# Reading a YheU surface with a nanobody

A tyrosine stands on one strand of our site, with a ring that offers a broad face to nonpolar neighbours and a hydroxyl that can hydrogen-bond. It belongs to our target, a YheU family protein from a Gammaproteobacteria bacterium, and our binder is a nanobody of 126 residues. The structures and the changes in binding we discuss all come from computation, not from experiment.

The target sequence: MSEKNTDTPPNNLIIPYTSLSDLALTGIIDEYISRDSSFQDGTLQVKRERVLQGLKNNDLLINYSVREQSTNIRTRLEMSEHL

The starting nanobody: QVQLVESGGGSVQAGGSLRLSCAASGNISSIFALGWFRQAPGKEREGVAALLVAVGYTYYADSVKGRFTVSLDNAKNTVYLQMNSLKPEDTALYYCAATLVAPRSPLLRTEEYSYWGQGTQVTVSA

Co-folded model of the target and the binder:
């Protein structure tokens, strides 16, 4: 039963992908695909399926950055290093 | 297809309080963020407060921080704006707004919102 010891809100908030509408989720996934040059192979639909599978298996997380006021997809490892 | 209806506006003396309500209907499960905006005569519409629904995070304009509080009642699908310590410069037509998509810029920018109510008037006399 731990509690944060500060009044400062956290800079990063995890959004469960299951809490998002299909419209919002697809928009977030597509933006992630467009920014990551490693997705140069395959159709958009294949890339979406890869990202969605990553979210389902908890390899990827949807993060809201309070400071930047933006939503991004980050790996679980990436989030562990920045917690 | 989201419909927003504001209520709770009125006249109050400086130092007073009002609570605005914004009832949402339609495809409300798809709302990503809700915002309160205001427009005084001859001025541009400006952001007052916003709420990121999935995580409950809130933003406030500097001019209202510590005086205004936004909250959401999920059971009633209603967002509230509690306005305390009101000042004459808070006089404006207040709007509720919603977006269904993840924001690409700050949540207090009007450009992020596609659905708007018709507004409720708040008048604060000296």
């Amino acid at each position: 039963m731990s509690e944060k010891n500060t009044d400062t809100p956290p800079n990063n908030l995890i959004i469960p992908y299951t809490s998002l509408s299909d419209l919002a989720l697809t928009g977030i996934i597509d933006e992630y695909i467009s920014r990551d040059s490693s997705f140069q192979d395959g159709t958009l639909q294949v890339k979406r399926e890869r990202v969605l599978q990553g979210l389902k298996n908890n390899d990827l997380l949807i993060n809201y950055s309070v400071r930047e006021q933006s939503t991004n997809i980050r790996t679980r490892l990436e989030m562990s290093e920045h917690l | 297809q989201v419909q927003l209806v504001e209520s709770g506006g009125g006249s109050v003396q400086a130092g007073g309080s009002l609570r605005l309500s914004c009832a949402a209907s339609g495809n409300i499960s798809s709302i990503f963020a809700l915002g309160w905006f205001r427009q005084a005569p001859g001025k541009e519409r400006e952001g007052v407060a916003a709420l990121l629904v999935a995580v409950g995070y809130t933003y406030y304009a500097d001019s209202v921080k510590g005086r205004f509080t936004v909250s959401l009642d999920n059971a009633k699908n209603t967002v509230y704006l509690q306005m305390n310590s009101l000042k004459p410069e808070d006089t404006a037509l207040y709007y509720c707004a919603a977006t269904l998509v993840a924001p690409r810029s700050p949540l207090l920018r009007t450009e992020e919102y596609s659905y708007w109510g018709q507004g409720t008037q708040v008048t604060v006399s000296a």

We number sequentially along each chain, without an antibody numbering scheme. That tyrosine is the target's Tyr64, and the nanobody's CDR2 loop gathers around it. The binder's Leu52 and Tyr59 lie against the tyrosine, while its Val55 meets target Ile15 and its Tyr57 reaches target Pro9, Leu13 and Val66. From CDR3, Pro106 and Leu107 contact the target's Gln69, and Val101 and Ala102 rest on a target helix at Leu23 and Ile28. From CDR1, Phe32 covers target Leu20 and Ala24.

A script chooses the substitutions, all of them in the binder. Each variant is built on, and compared with, the best design so far, which we call the working design.

## 1. S30E

S30E is predicted to leave binding about where it is. The binder's Ser30, in CDR1, only grazes target Ser21, and the longer glutamate settles against that residue. Added contact with a small polar side chain apparently buys little, so we keep the serine.

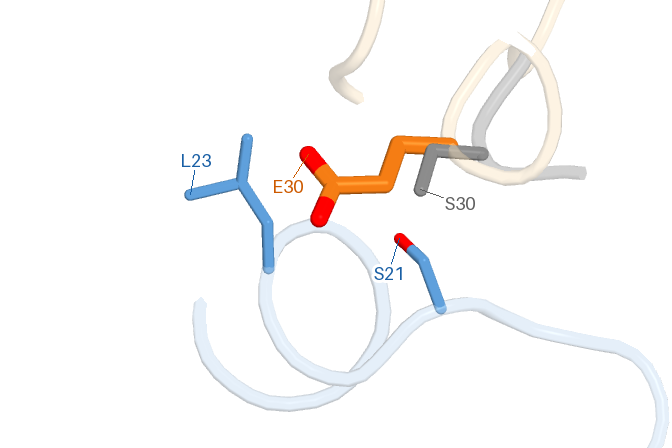
S30E beside Ser21 and Leu23, with the old side chain in gray, the new one in orange and the target's residues in blue. Each close-up shows one of several predicted models, with close polar atoms joined by dashes; the text follows the consensus of the predictions, so the two can differ.

## 2. S105W

Following S105W, the binder is expected to bind far more weakly. Ser105 in CDR3 just brushes target Gln69, and with tryptophan there, the model cannot place the nanobody reliably. Light contact need not mean spare room: the large ring may crowd the target or distort the loop.

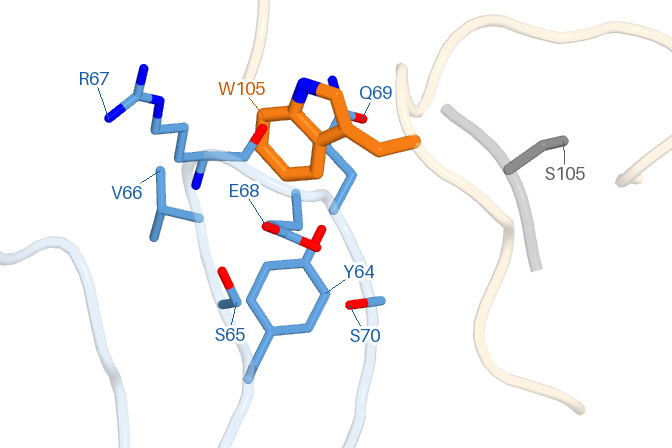
S105W laid onto the earlier design's pose, near target residues Tyr64 through Ser70.

## 3. S30R, L52V and S105D

The binder bearing S30R, L52V and S105D is predicted to engage the target much less tightly than the working design. The serines it replaces skim target Ser21 and Gln69, whereas Leu52 leans on target Tyr64. No dependable complex emerges. Shortening the leucine could leave a gap, but either new charge might also be responsible.

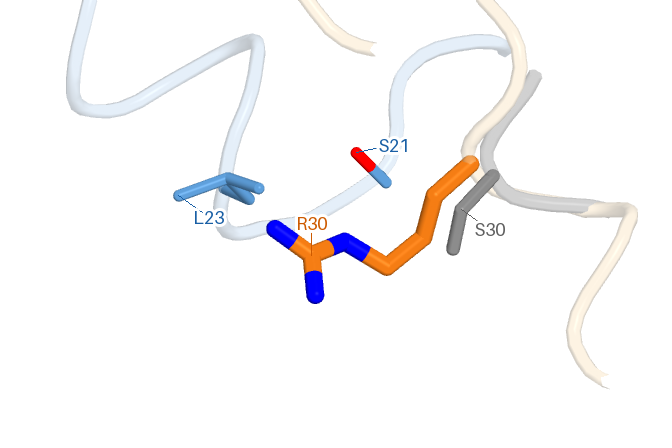
S30R laid onto the earlier design's pose, beside target Ser21 and Leu23.

## 4. P103V

With P103V, the binder is expected to bind more tightly. Pro103 in CDR3 makes only glancing contact with target Tyr64, Gln69 and Ser70. Valine nestles against Tyr64, and its main chain hydrogen-bonds with target Thr71, including a backbone-to-backbone link. Proline has no amide hydrogen and restricts the chain's shape, so replacing it plausibly lets the loop pair with this strand.

The neighbours adjust as well. The binder's Arg104, Tyr57 and Phe32 gain contact with target Glu31, Tyr64 and Ile15, respectively, while Tyr59 lets go of Tyr64 and Phe32 of Ala24. We carry P103V forward.

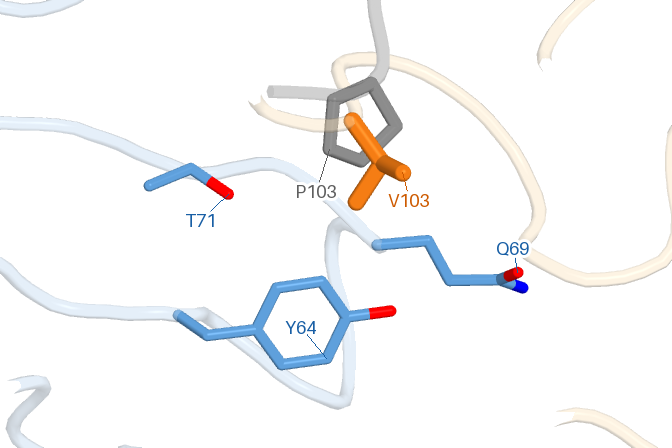
P103V among target Tyr64, Gln69 and Thr71.

## 5. Y57H, V103Y and P106Q

Together, Y57H, V103Y and P106Q are predicted to weaken binding sharply. In the working design, Tyr57 spans target Leu13, Tyr64 and Val66, Val103 holds Tyr64 and Thr71, and Pro106 rests on Gln69. The variant has no trustworthy placement. With all those positions altered at once, we cannot assign the blame.

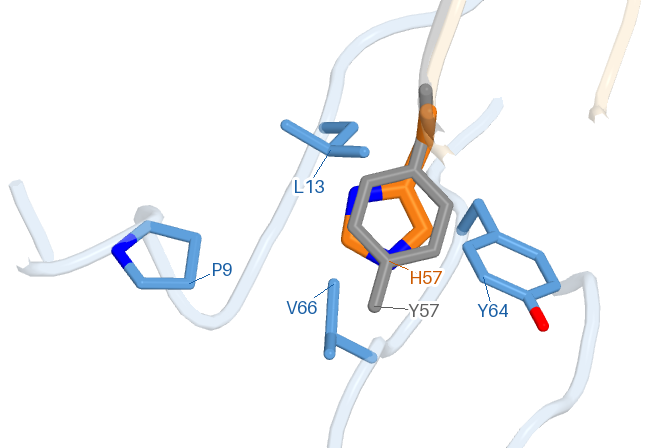
Y57H near target Pro9, Leu13, Tyr64 and Val66.

## 6. L52I, V55Y and Y57H

Following L52I, V55Y and Y57H, predicted binding is much weaker. All three sit in CDR2, where the original residues cover the target's largely nonpolar patch of Leu13, Ile15, Tyr64 and Val66. The model finds no convincing arrangement for their replacements. Histidine is smaller and more polar than tyrosine and may suit that patch poorly, though it is never tested alone.

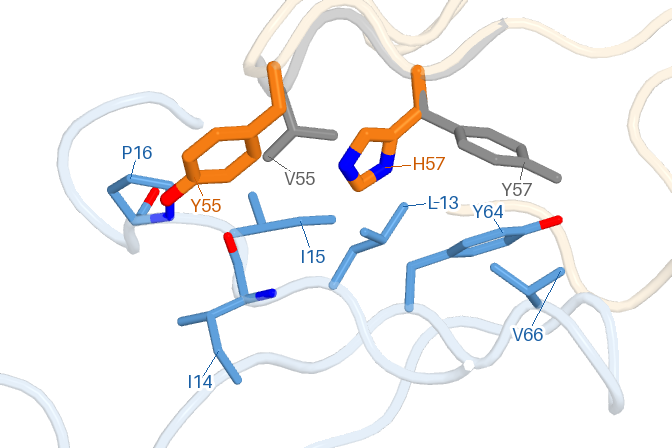
Y57H and V55Y laid onto the earlier design's pose, near target Leu13, Ile15, Tyr64 and Val66.

## 7. L52Q

The binder bearing L52Q is expected to hold the target far less tightly than the working design. Leu52 presents a hydrocarbon surface to target Tyr64, and with glutamine the docking becomes uncertain. The two side chains are similar in size, so a likely cost is burying a polar amide without hydrogen-bond partners.

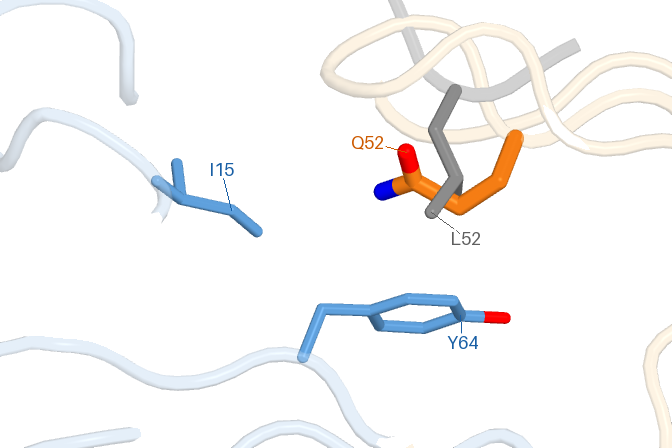
L52Q beside target Ile15 and Tyr64.

## 8. L52I, V103P and T110P

With L52I, V103P and T110P, the binder is expected to bind less tightly. Isoleucine at 52 preserves the contact with target Tyr64, and CDR3 position 110 makes no lasting contact before or after. The restored Pro103, however, gives up Tyr64 and the hydrogen bonds to Thr71.

The binder's Tyr59 returns to Tyr64, but Arg104 leaves Glu31 and Ser105 loses a backbone bond to Gln69. This largely reverses variant 4, which points toward Pro103 without clearing the other substitutions.

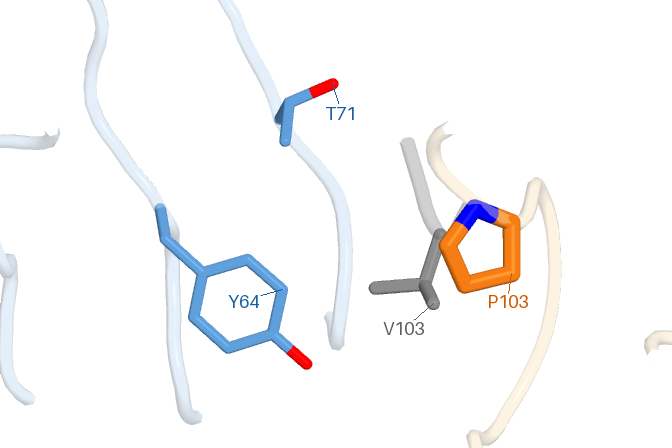
V103P beside target Tyr64 and Thr71.

## 9. Y57W

What Y57W does to predicted binding is weaken it. Tryptophan touches the same target residues as the tyrosine, Leu13, Tyr64 and Val66, but the binder's Val103 slips off Tyr64. The larger ring may disturb the fit around that tyrosine, although the contacts alone do not settle the cause.

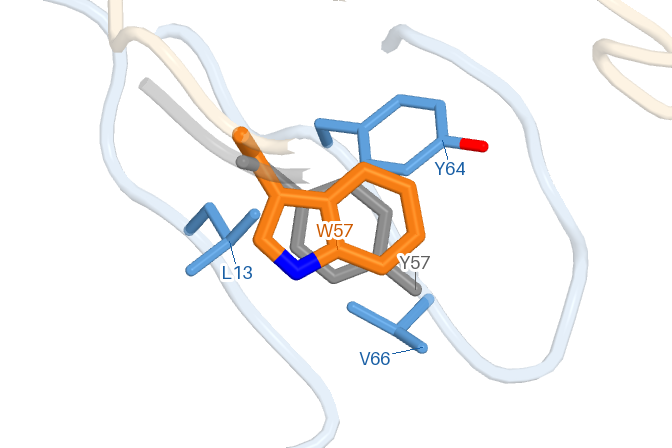
Y57W against target Leu13, Tyr64 and Val66.

## 10. S30Y, Y57V and L100Y

Following S30Y, Y57V and L100Y, the binder is predicted to bind more weakly. Both new tyrosines replace residues with only faint contacts: Tyr30 spreads over target Ser19, Leu20 and Ser21, and Tyr100 in CDR3 makes a backbone hydrogen bond to Ser21. Val57, meanwhile, keeps target Val66 but no longer reaches Leu13 or Tyr64.

The binder's Val55 and Tyr59 pick up contacts, yet Ala102 leaves target Thr71, and Val103 loses both Tyr64 and its backbone pairing with Thr71. The gains seem not to repay the losses along the strands.

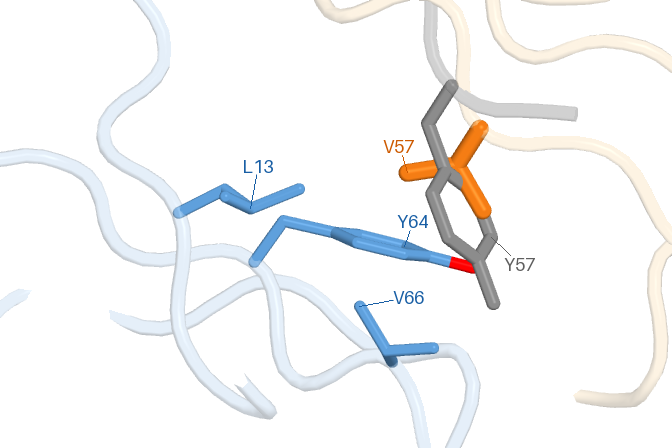
Y57V near target Leu13, Tyr64 and Val66.

## 11. L52Y

The binder bearing L52Y is predicted to engage the target much more loosely than the working design. Leucine's contact with target Tyr64 gives way to a complex the model cannot resolve with confidence. Aromatic rings can stack, but this space probably cannot accommodate another. Taken with L52Q, the result suggests that both size and polarity matter here.

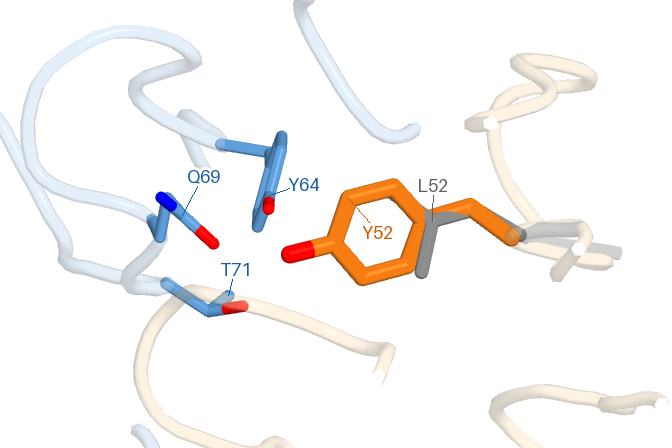
L52Y laid onto the earlier design's pose, near target Tyr64, Gln69 and Thr71.

## 12. P106G

With P106G, we expect the binder to bind more tightly. Pro106 merely rests on target Gln69, whereas glycine forms a backbone-to-backbone hydrogen bond with it. The binder's Tyr59 also settles against Gln69 and hydrogen-bonds to it, although Val103 loses touch with Tyr64.

Glycine supplies an amide hydrogen, bends readily and takes little room, which may be what this close approach needs. P106G joins P103V in the working design.

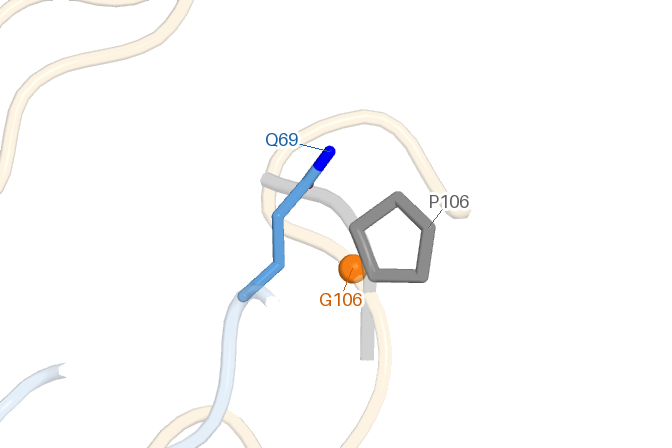
P106G beside target Gln69.

## 13. L34M

L34M makes essentially no difference to predicted binding. Neither leucine nor methionine at this CDR1 position stays in contact with the target. One nonpolar residue replaces another away from the interface, and we retain Leu34.

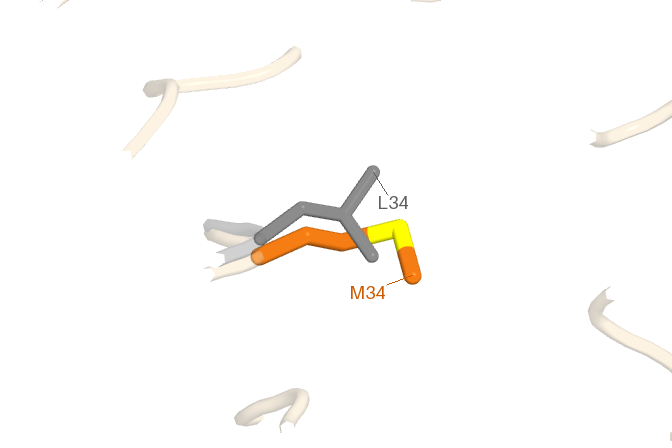
L34M, with no target residue close enough to be drawn.

## 14. Y59F, L107V and L108P

Following Y59F, L107V and L108P, the binder is expected to bind far more weakly. All three original residues face target Gln69: Tyr59 hydrogen-bonds to it, Leu107 does so through its backbone while touching Tyr64, and Leu108 brushes past. The variant finds no reliable binding position. The missing hydroxyl, the shorter side chain and the rigid proline are each plausible causes.

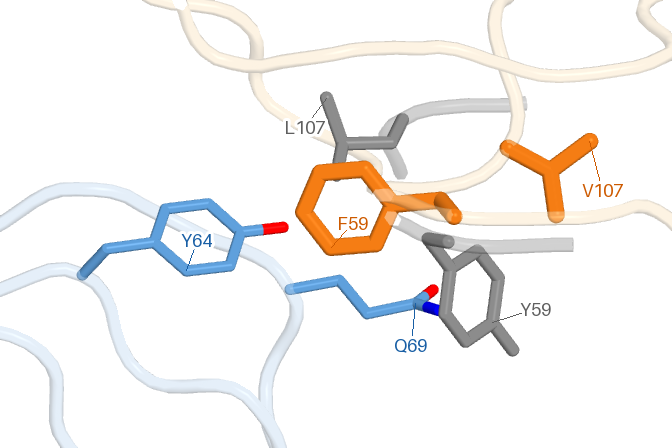
Y59F and L107V near target Tyr64 and Gln69.

## 15. V55I, L108F and E112Q

The binder bearing V55I, L108F and E112Q is predicted to engage the target more tightly than the working design. Valine at 55 touches target Ile15, and the longer isoleucine reaches Leu13 as well. The binder's Val103 also regains Tyr64.

In CDR3, Phe108 loses the leucine's faint touch on Gln69, and position 112 has no persistent contact either way. Better coverage of the nonpolar patch is the most visible explanation, but no variant isolates it. All three substitutions go forward.

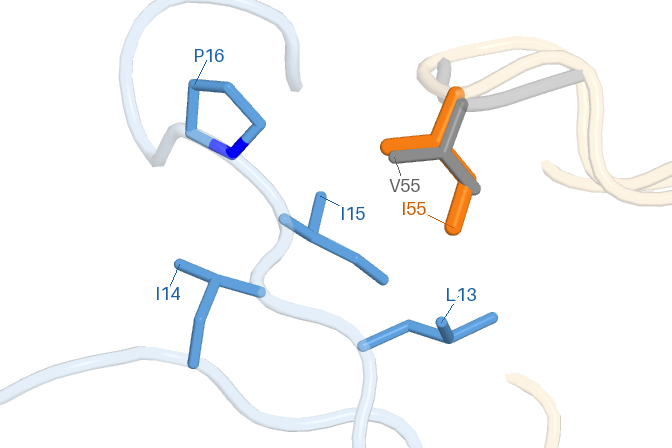
V55I beside target Leu13, Ile14, Ile15 and Pro16.

## 16. G106D

With G106D, the binder is expected to bind much less tightly. Glycine's backbone bond to target Gln69 disappears, and aspartate scarcely reaches that residue. The binder's Ser105 takes up a backbone bond to Gln69, but Tyr59 loses its hydrogen bond there. Aspartate has an amide hydrogen too, so glycine's advantage probably also involves its size, flexibility or lack of charge.

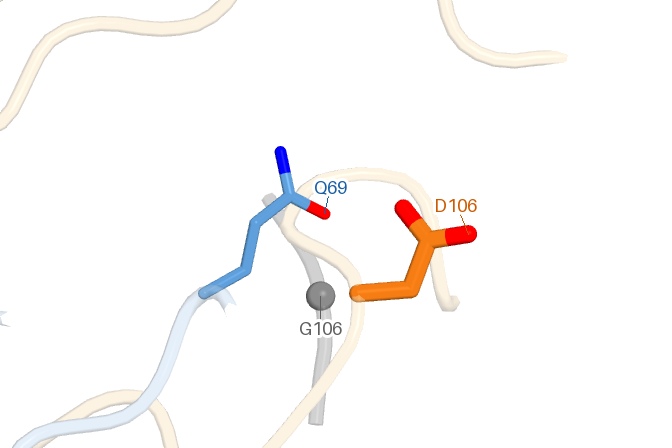
G106D beside target Gln69.

## 17. F32L, S105Y and G106Y

The predicted effect of F32L, S105Y and G106Y is a steep loss of binding. Phe32 had covered target Leu20, while Ser105 and Gly106 lay beside Gln69. No credible complex is modelled. Bulky rings at 105 and 106 echo the trouble in variants 2 and 16, so we learn little about F32L itself.

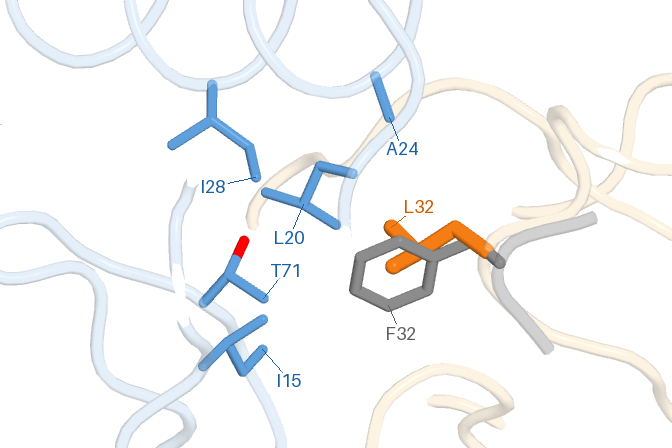
F32L near target Ile15, Leu20, Ala24, Ile28 and Thr71.

## 18. I55D, Y57D and L107F

Following I55D, Y57D and L107F, computed binding is far weaker, and the nanobody's placement is uncertain. Ile55 and Tyr57 had covered target Leu13, Ile15, Tyr64 and Val66, with Leu107 against Tyr64 and Gln69. Carboxylates are costly to strip of water and get little back from nonpolar partners, though the larger Phe107 may contribute too.

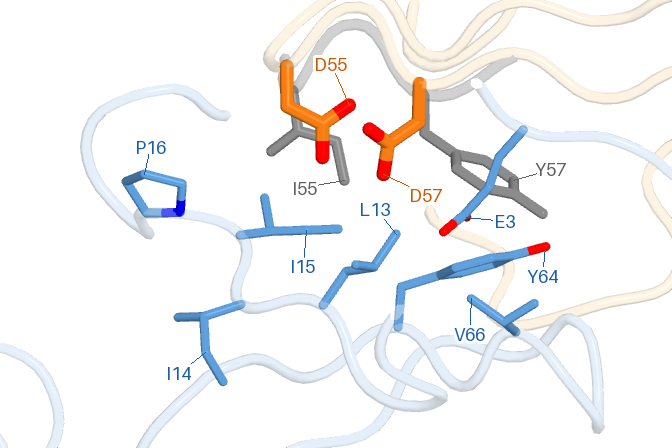
I55D and Y57D laid onto the earlier design's pose, near target Leu13, Ile15, Tyr64 and Val66.

## 19. L100I

The binder bearing L100I is expected to engage the target about as tightly as the working design. Both isomers lie against Leu23 on the target's helix, and the binder's Phe32 gains a contact with target Thr71. Either branching pattern seems acceptable, and Leu100 stays.

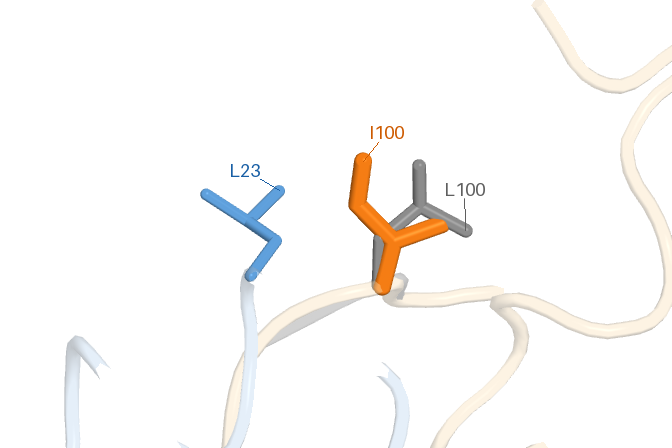
L100I beside target Leu23.

## What this target wants

The best design overall is variant 15, carrying V55I, P103V, P106G, L108F and E112Q. It is predicted to bind far better than the starting nanobody, and its interface is modelled with confidence.

The final sequence: QVQLVESGGGSVQAGGSLRLSCAASGNISSIFALGWFRQAPGKEREGVAALLVAIGYTYYADSVKGRFTVSLDNAKNTVYLQMNSLKPEDTALYYCAATLVAVRSGLFRTEQYSYWGQGTQVTVSA

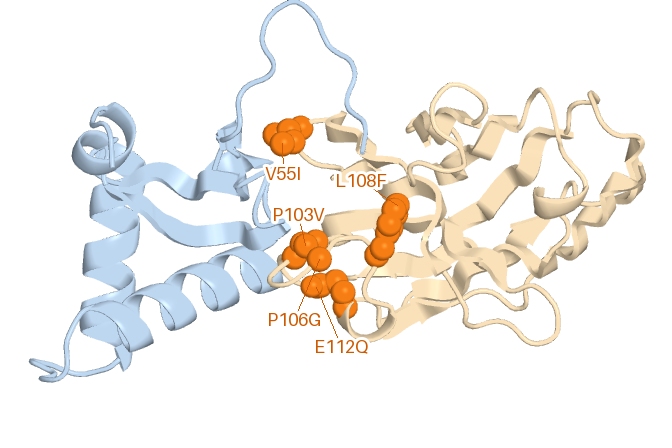
The whole final complex, with the target in pale blue, the binder in pale orange and the side chains that differ from the start as orange spheres.

The predictions favor a CDR3 whose backbone can hydrogen-bond along the target's Gln69 to Thr71 strand. That means valine at binder position 103 and glycine at 106, in place of prolines, with a small serine between them at 105. The binder's Tyr59 and Leu107 complete the hold on Gln69.

Over the target's Leu13, Ile15, Tyr64 and Val66, they favor closely fitted, largely nonpolar side chains: leucine at binder position 52, isoleucine at 55 and tyrosine at 57. The binder's Phe32, Leu100, Val101, Ala102 and Arg104 cover the target from Leu20 along the helix to Glu31, although most of these are never tested alone.

What the predictions discourage is a polar or bulky residue at 52, a larger ring at 57, bulk at 105 and aspartate at 106. Charges on the nonpolar patch also look unpromising, on evidence from combined substitutions. Extra contact near target Ser21 brings no predicted gain, so the modelled advantage lies in a close fit around Tyr64 and backbone pairing with the neighbouring strand.